Client: My target is a polymerase beta nucleotidyltransferase domain-containing protein from Cyanophyceae, possibly a single domain of it.

Target: MLTARKNRAEFLLQMKKLQQQGWQAARQAAATLKEEFGANRVVLFGSMLDHQHMTWHSDIDLAVWGIETNHYLRAGAVAERGHHFSIDLIDAESSPPHIQAAIQQGIEL

Starting minibinder: MSERRTPAEVRALARARGIDVRVRRGAAAERVRAQLEVLQRRGVVIEREAPLPDGWRVIWARSPAGDRVAFLLLPPPQ

How does the binder sit?

Consultant: Its first strand puts Arg22 against target Gly76 and Ala77, and Arg24 beside target Ser86 to Asp88. Its second helix reaches target Asp61, Thr69 and Tyr72, while later strands meet target Leu73. All structures and outcomes here are computed, with no binding measured. Residues are the binder's unless marked as the target's.

Client: What about p.Arg24Ala with p.Gln35Arg?

Consultant: Arg24 forms salt bridges with target Glu80 and Asp88; Gln35 grazes target Tyr72 and Leu89. The pair is expected to reduce affinity, so the start remains the baseline. No reliable placement emerges, and either swap could be responsible.

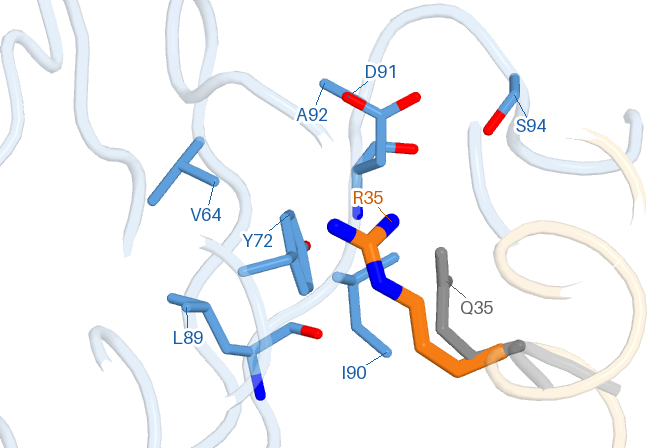
Swap p.Gln35Arg overlaid on the earlier pose near target Tyr72 and Leu89, with the old side chain gray, the new orange and target residues blue. Only one of the repeated predictions is pictured each time, with dashes for its possible hydrogen bonds; some don't hold up in repeat predictions, and the text doesn't count them.

Client: And p.Arg24Glu with p.Asp67Glu?

Consultant: Arg24 pairs with those same acids, and Asp67 touches target Arg74. The modelled interface deteriorates. Docking is uncertain, but Glu24 would plausibly repel the acids.

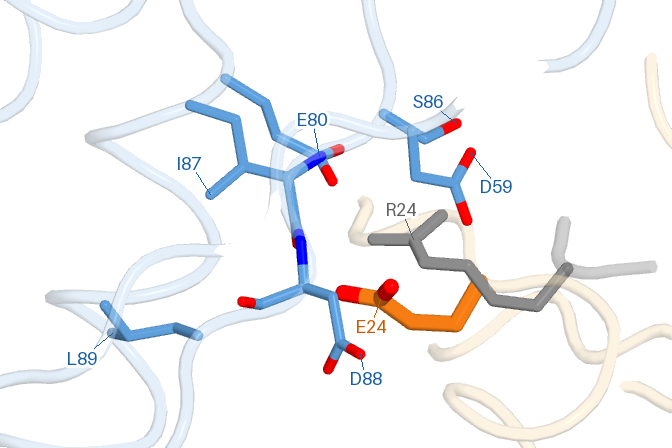
Swap p.Arg24Glu near target Glu80 and Asp88.

Client: How about p.Val32Thr with p.Arg42Leu?

Consultant: Both lie in the second helix. Val32 has no consistent contact; Arg42 touches target Thr69 and pairs with target Asp91. The modelled interface improves greatly, making this the baseline. Leu42 keeps only the target Thr69 contact. Elsewhere, Asp20 and Arg22 gain salt bridges to target Arg81 and Glu80 respectively, while contacts with target Asn70 disappear. The binder may settle differently, though neither swap is isolated.

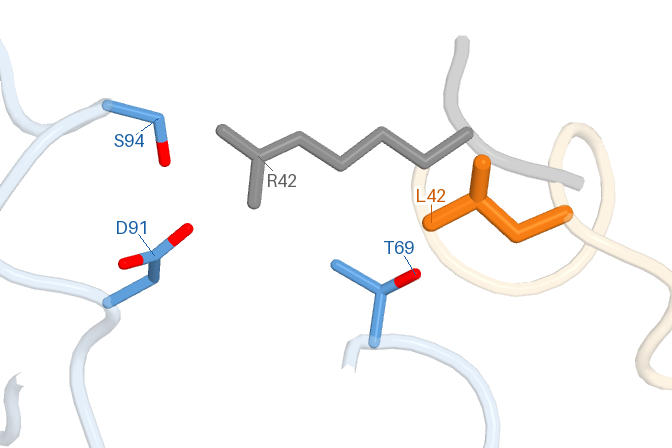
Swap p.Arg42Leu near target Thr69 and Asp91.

Client: What do p.Val23Ile and p.Leu39His do?

Consultant: Val23 makes a backbone hydrogen bond to target Ser86, and Leu39 rests against target Tyr72 and Leu73. These swaps are expected to reduce affinity sharply. Ile23 keeps the bond, but His39 loses target Leu73, suggesting that a polar ring covers this hydrophobic patch poorly.

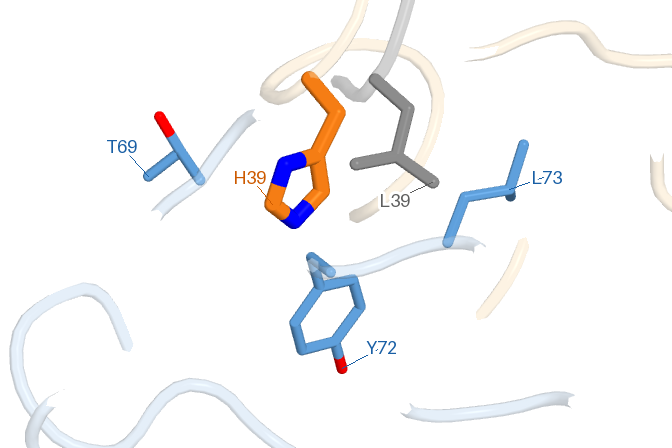
Swap p.Leu39His near target Tyr72 and Leu73.

Client: And p.Ala28Gly with p.Val69Asp?

Consultant: Ala28 brushes target Asp59; Val69, on the fourth strand, meets target Leu73. The modelled interface deteriorates badly, leaving no dependable arrangement. Burying a charge against leucine is probably costly, and glycine may loosen the second helix.

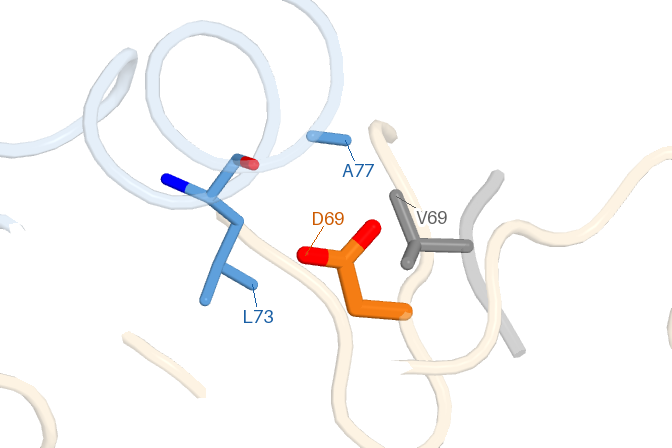
Swap p.Val69Asp near target Leu73 and Ala77.

Client: What about p.Val44Ser with p.Phe71Val?

Consultant: Loop residue Val44 and strand residue Phe71 both contact target Leu73. A large reduction in affinity is expected. Placement is unresolved, but both swaps remove hydrophobic bulk that likely shelters that leucine.

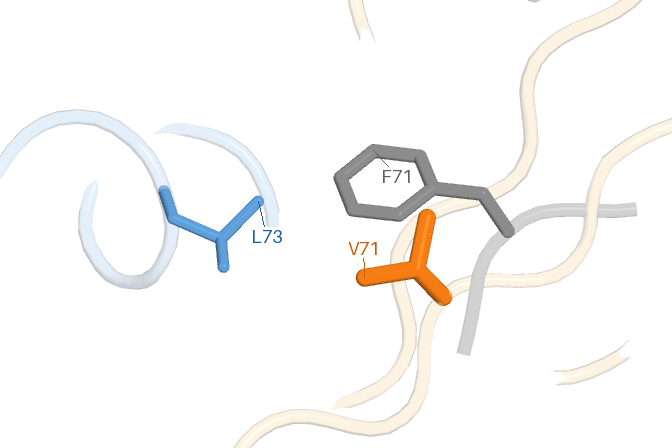
Swap p.Phe71Val near target Leu73.

Client: And p.Arg24Ala with p.Asp67Glu?

Consultant: Arg24 now engages target Glu80 and Ile87, and Asp67 pairs with target Arg74. The modelled interface deteriorates severely, with no clear docking. Alanine probably leaves a gap, while glutamate keeps the charge but may overreach.

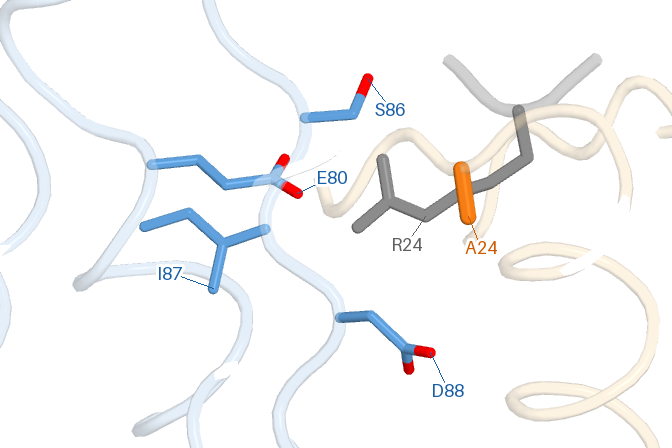
Swap p.Arg24Ala near target Glu80 and Ile87.

Client: How do p.Arg22Tyr and p.Arg24Val fare?

Consultant: Both arginines pair with target Glu80 and hydrogen-bond to the backbone of target Ile87. Replacing them is expected to reduce affinity greatly. The binder finds no settled position, perhaps because that acid loses both partners.

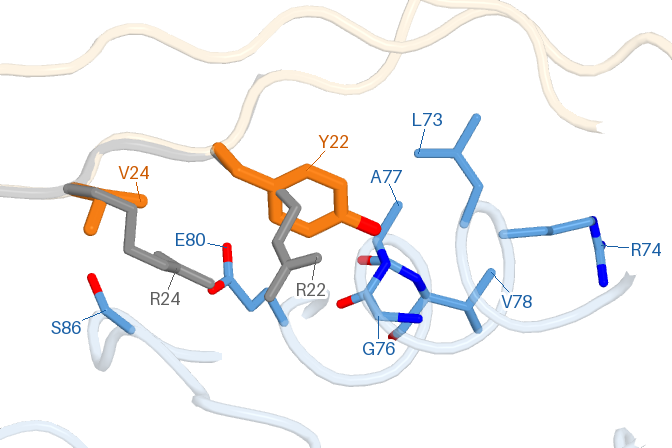
Swaps p.Arg22Tyr and p.Arg24Val overlaid on the earlier pose near target Ala77 and Glu80.

Client: What about p.Ala8Glu, p.Arg24Phe and p.Leu42Arg?

Consultant: Ala8, in the first helix, has no regular partner; Arg24 meets target Glu80 and Ile87, and Leu42 touches target Thr69. The modelled interface improves, and all three swaps enter the baseline. Phe24 lies against target Ile87 and Asp88, Arg42 regains target Asp91, and Glu8 makes no lasting contact. A flat ring may suit the target strand, but its contribution cannot be separated.

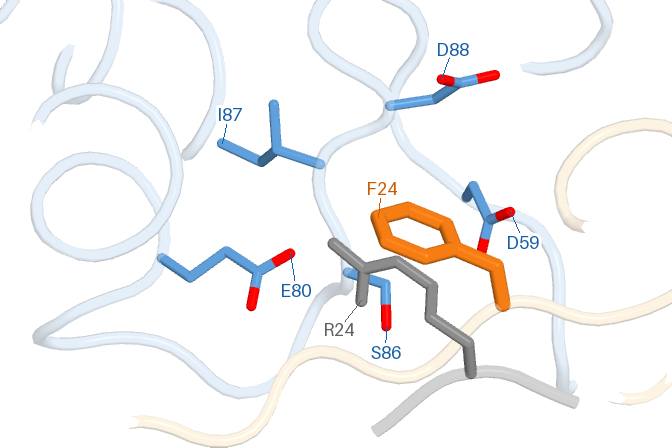
Swap p.Arg24Phe near target Ile87 and Asp88.

Client: And p.Arg25Asn with p.Arg62Tyr?

Consultant: Arg25 leans on target His57; Arg62, on the third strand, skims target Leu73. This design is expected to reduce affinity substantially. Asn25 hardly reaches the histidine, and Tyr62 remains marginal. Shortening residue 25 may matter, although these modest contact changes do not explain so large a drop.

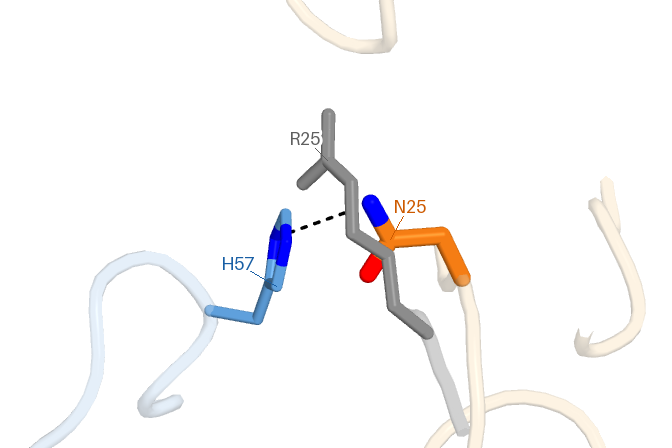
Swap p.Arg25Asn near target His57, with the old binder overlaid on the new pose.

Client: How about p.Asp20Asn with p.Phe24Trp?

Consultant: Loop residue Asp20 touches target Ala77 and pairs with target Arg81; Phe24 covers target Ile87 and Asp88. The modelled interface deteriorates markedly, and the geometry becomes uncertain. Asparagine cannot keep the salt bridge, and tryptophan may be too bulky.

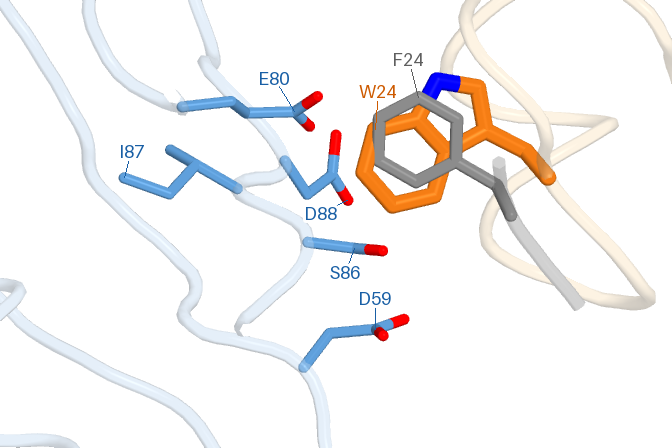
Swap p.Phe24Trp near target Ile87 and Asp88.

Client: And p.Arg25Gln with p.Arg31Val?

Consultant: Arg25 contacts target His57, while Arg31 bridges target Asp61 and Asp88 from the second helix. Expected affinity falls steeply. No trustworthy complex forms, plausibly because valine offers those acids neither charge nor reach.

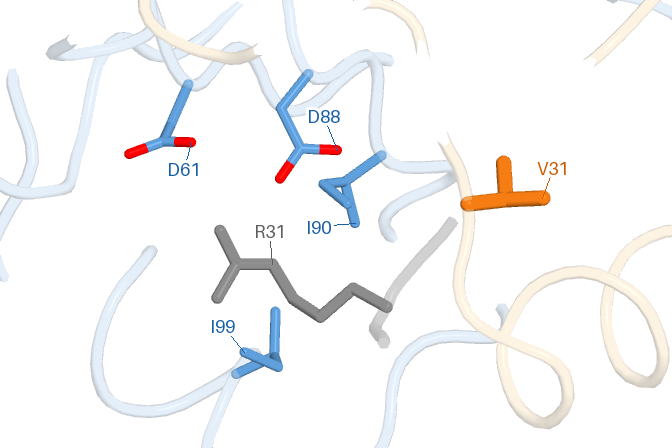
Swap p.Arg31Val overlaid on the earlier pose near target Asp61 and Asp88.

Client: What do p.Phe24Asp and p.Gln35Ala do?

Consultant: Phe24 covers target Ile87 and Asp88; Gln35 now hydrogen-bonds to the backbone of target Leu89. The modelled interface deteriorates greatly, without a definite placement. Asp24 would probably repel nearby acids, and alanine's side chain cannot hydrogen-bond.

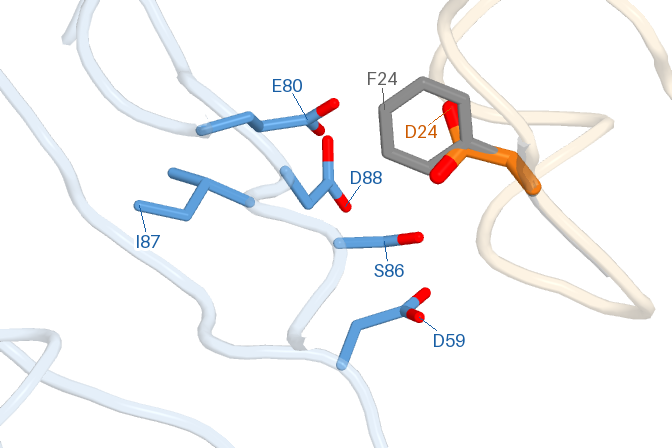
Swap p.Phe24Asp overlaid on the earlier pose near target Glu80 and Asp88.

Client: And p.Gln35Arg with p.Arg42Lys?

Consultant: Gln35 holds that backbone bond, and Arg42 meets target Thr69 and Asp91. The pair is expected to enhance affinity and becomes the baseline. Arg35 keeps the bond, lies along target Tyr72 and pairs with target Asp88. Lys42 retains only target Thr69, while Asp67 regains a salt bridge to target Arg74. Added positive charge probably suits the acidic patch, hinting that the earlier Arg35 design suffers from its Ala24.

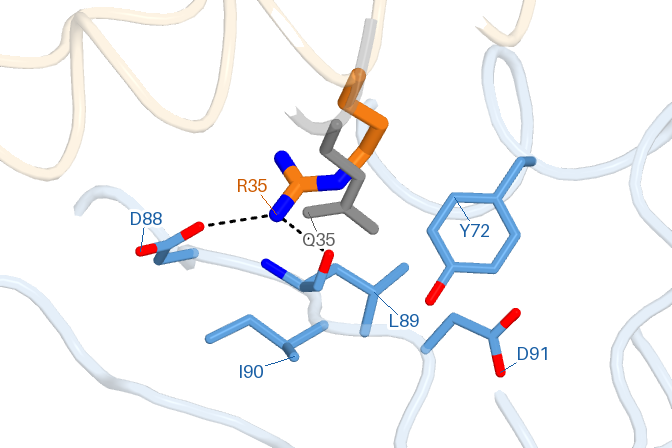
Swap p.Gln35Arg near target Tyr72, Asp88 and Leu89.

Client: What about p.Val21Ala, p.Asp67His and p.Phe71Met?

Consultant: Val21 grazes target Glu80, Asp67 pairs with target Arg74, and Phe71 contacts target Leu73. The modelled interface deteriorates sharply. His67 touches the arginine without a salt bridge, Met71 scarcely reaches the leucine, and Ala21 stays peripheral. Phe24 also loses contacts, suggesting wider loosening.

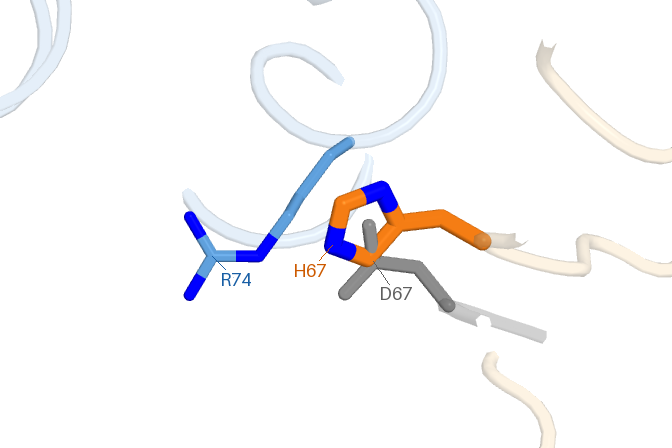
Swap p.Asp67His near target Arg74.

Client: And p.Asp20Tyr with p.Asp67Tyr?

Consultant: These aspartates pair with target Arg81 and Arg74 respectively. Predicted affinity is much reduced. Both tyrosines touch target Ala77, and Tyr20 hydrogen-bonds to target Glu80, but this apparently cannot replace the salt bridges.

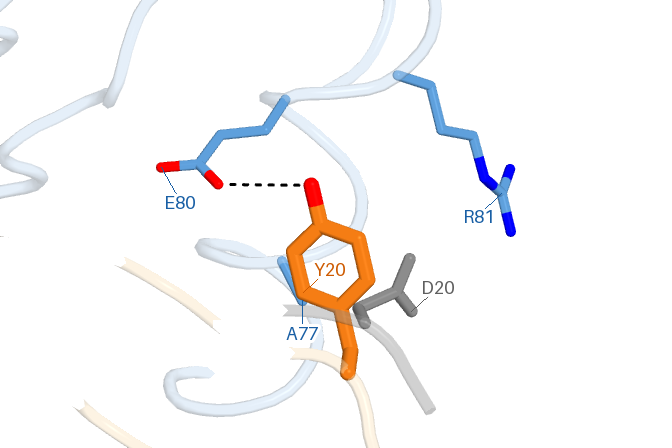
Swap p.Asp20Tyr near target Ala77, Glu80 and Arg81.

Client: How about p.Arg22Ala with p.Phe24Arg?

Consultant: Arg22 spans target Gly76, Ala77, Glu80 and Ile87; Phe24 covers target Ser86 to Asp88. The modelled interface deteriorates heavily, and docking is ambiguous. Restoring Arg24 seemingly cannot compensate for losing both Arg22 and the ring.

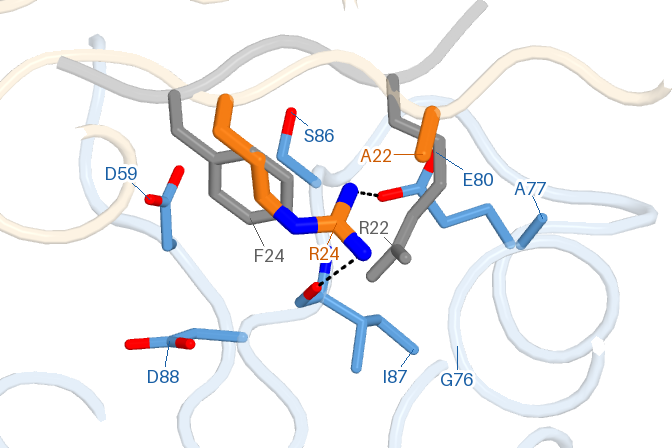
Swaps p.Phe24Arg and p.Arg22Ala near target Glu80, Ile87 and Asp88.

Client: Which design is best overall?

Consultant: The one carrying p.Ala8Glu, p.Arg24Phe, p.Val32Thr, p.Gln35Arg and p.Arg42Lys, which together are expected to enhance affinity greatly over the start.

Its sequence: MSERRTPEEVRALARARGIDVRVFRGAAAERTRARLEVLQRKGVVIEREAPLPDGWRVIWARSPAGDRVAFLLLPPPQ

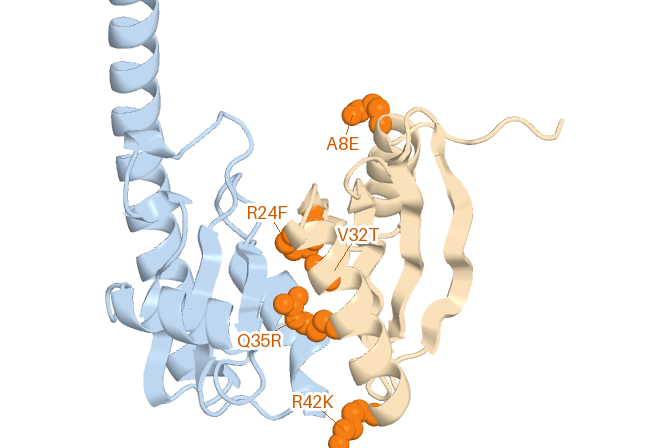
The whole complex, with the target pale blue, the binder pale orange and side chains that differ from the start as orange spheres.

Client: What does this target want from a binder?

Consultant: Because the swaps come in groups, individual preferences are inferences. The predictions favor matched charges: Arg22 for target Glu80, Arg31 and Arg35 around target Asp88, and Asp20 and Asp67 for target Arg81 and Arg74. They also favor Phe24 against the target strand, Arg25 reaching target His57, and hydrophobic Leu39, Val44, Val69 and Phe71 around target Leu73. Position 42 appears more tolerant, with leucine, arginine and lysine each occurring in an improved design. The predictions disfavor small, acidic or oversized residues at 24, polar or smaller residues around target Leu73, and replacing the charged residues at 20, 22, 31 or 67 with neutral ones.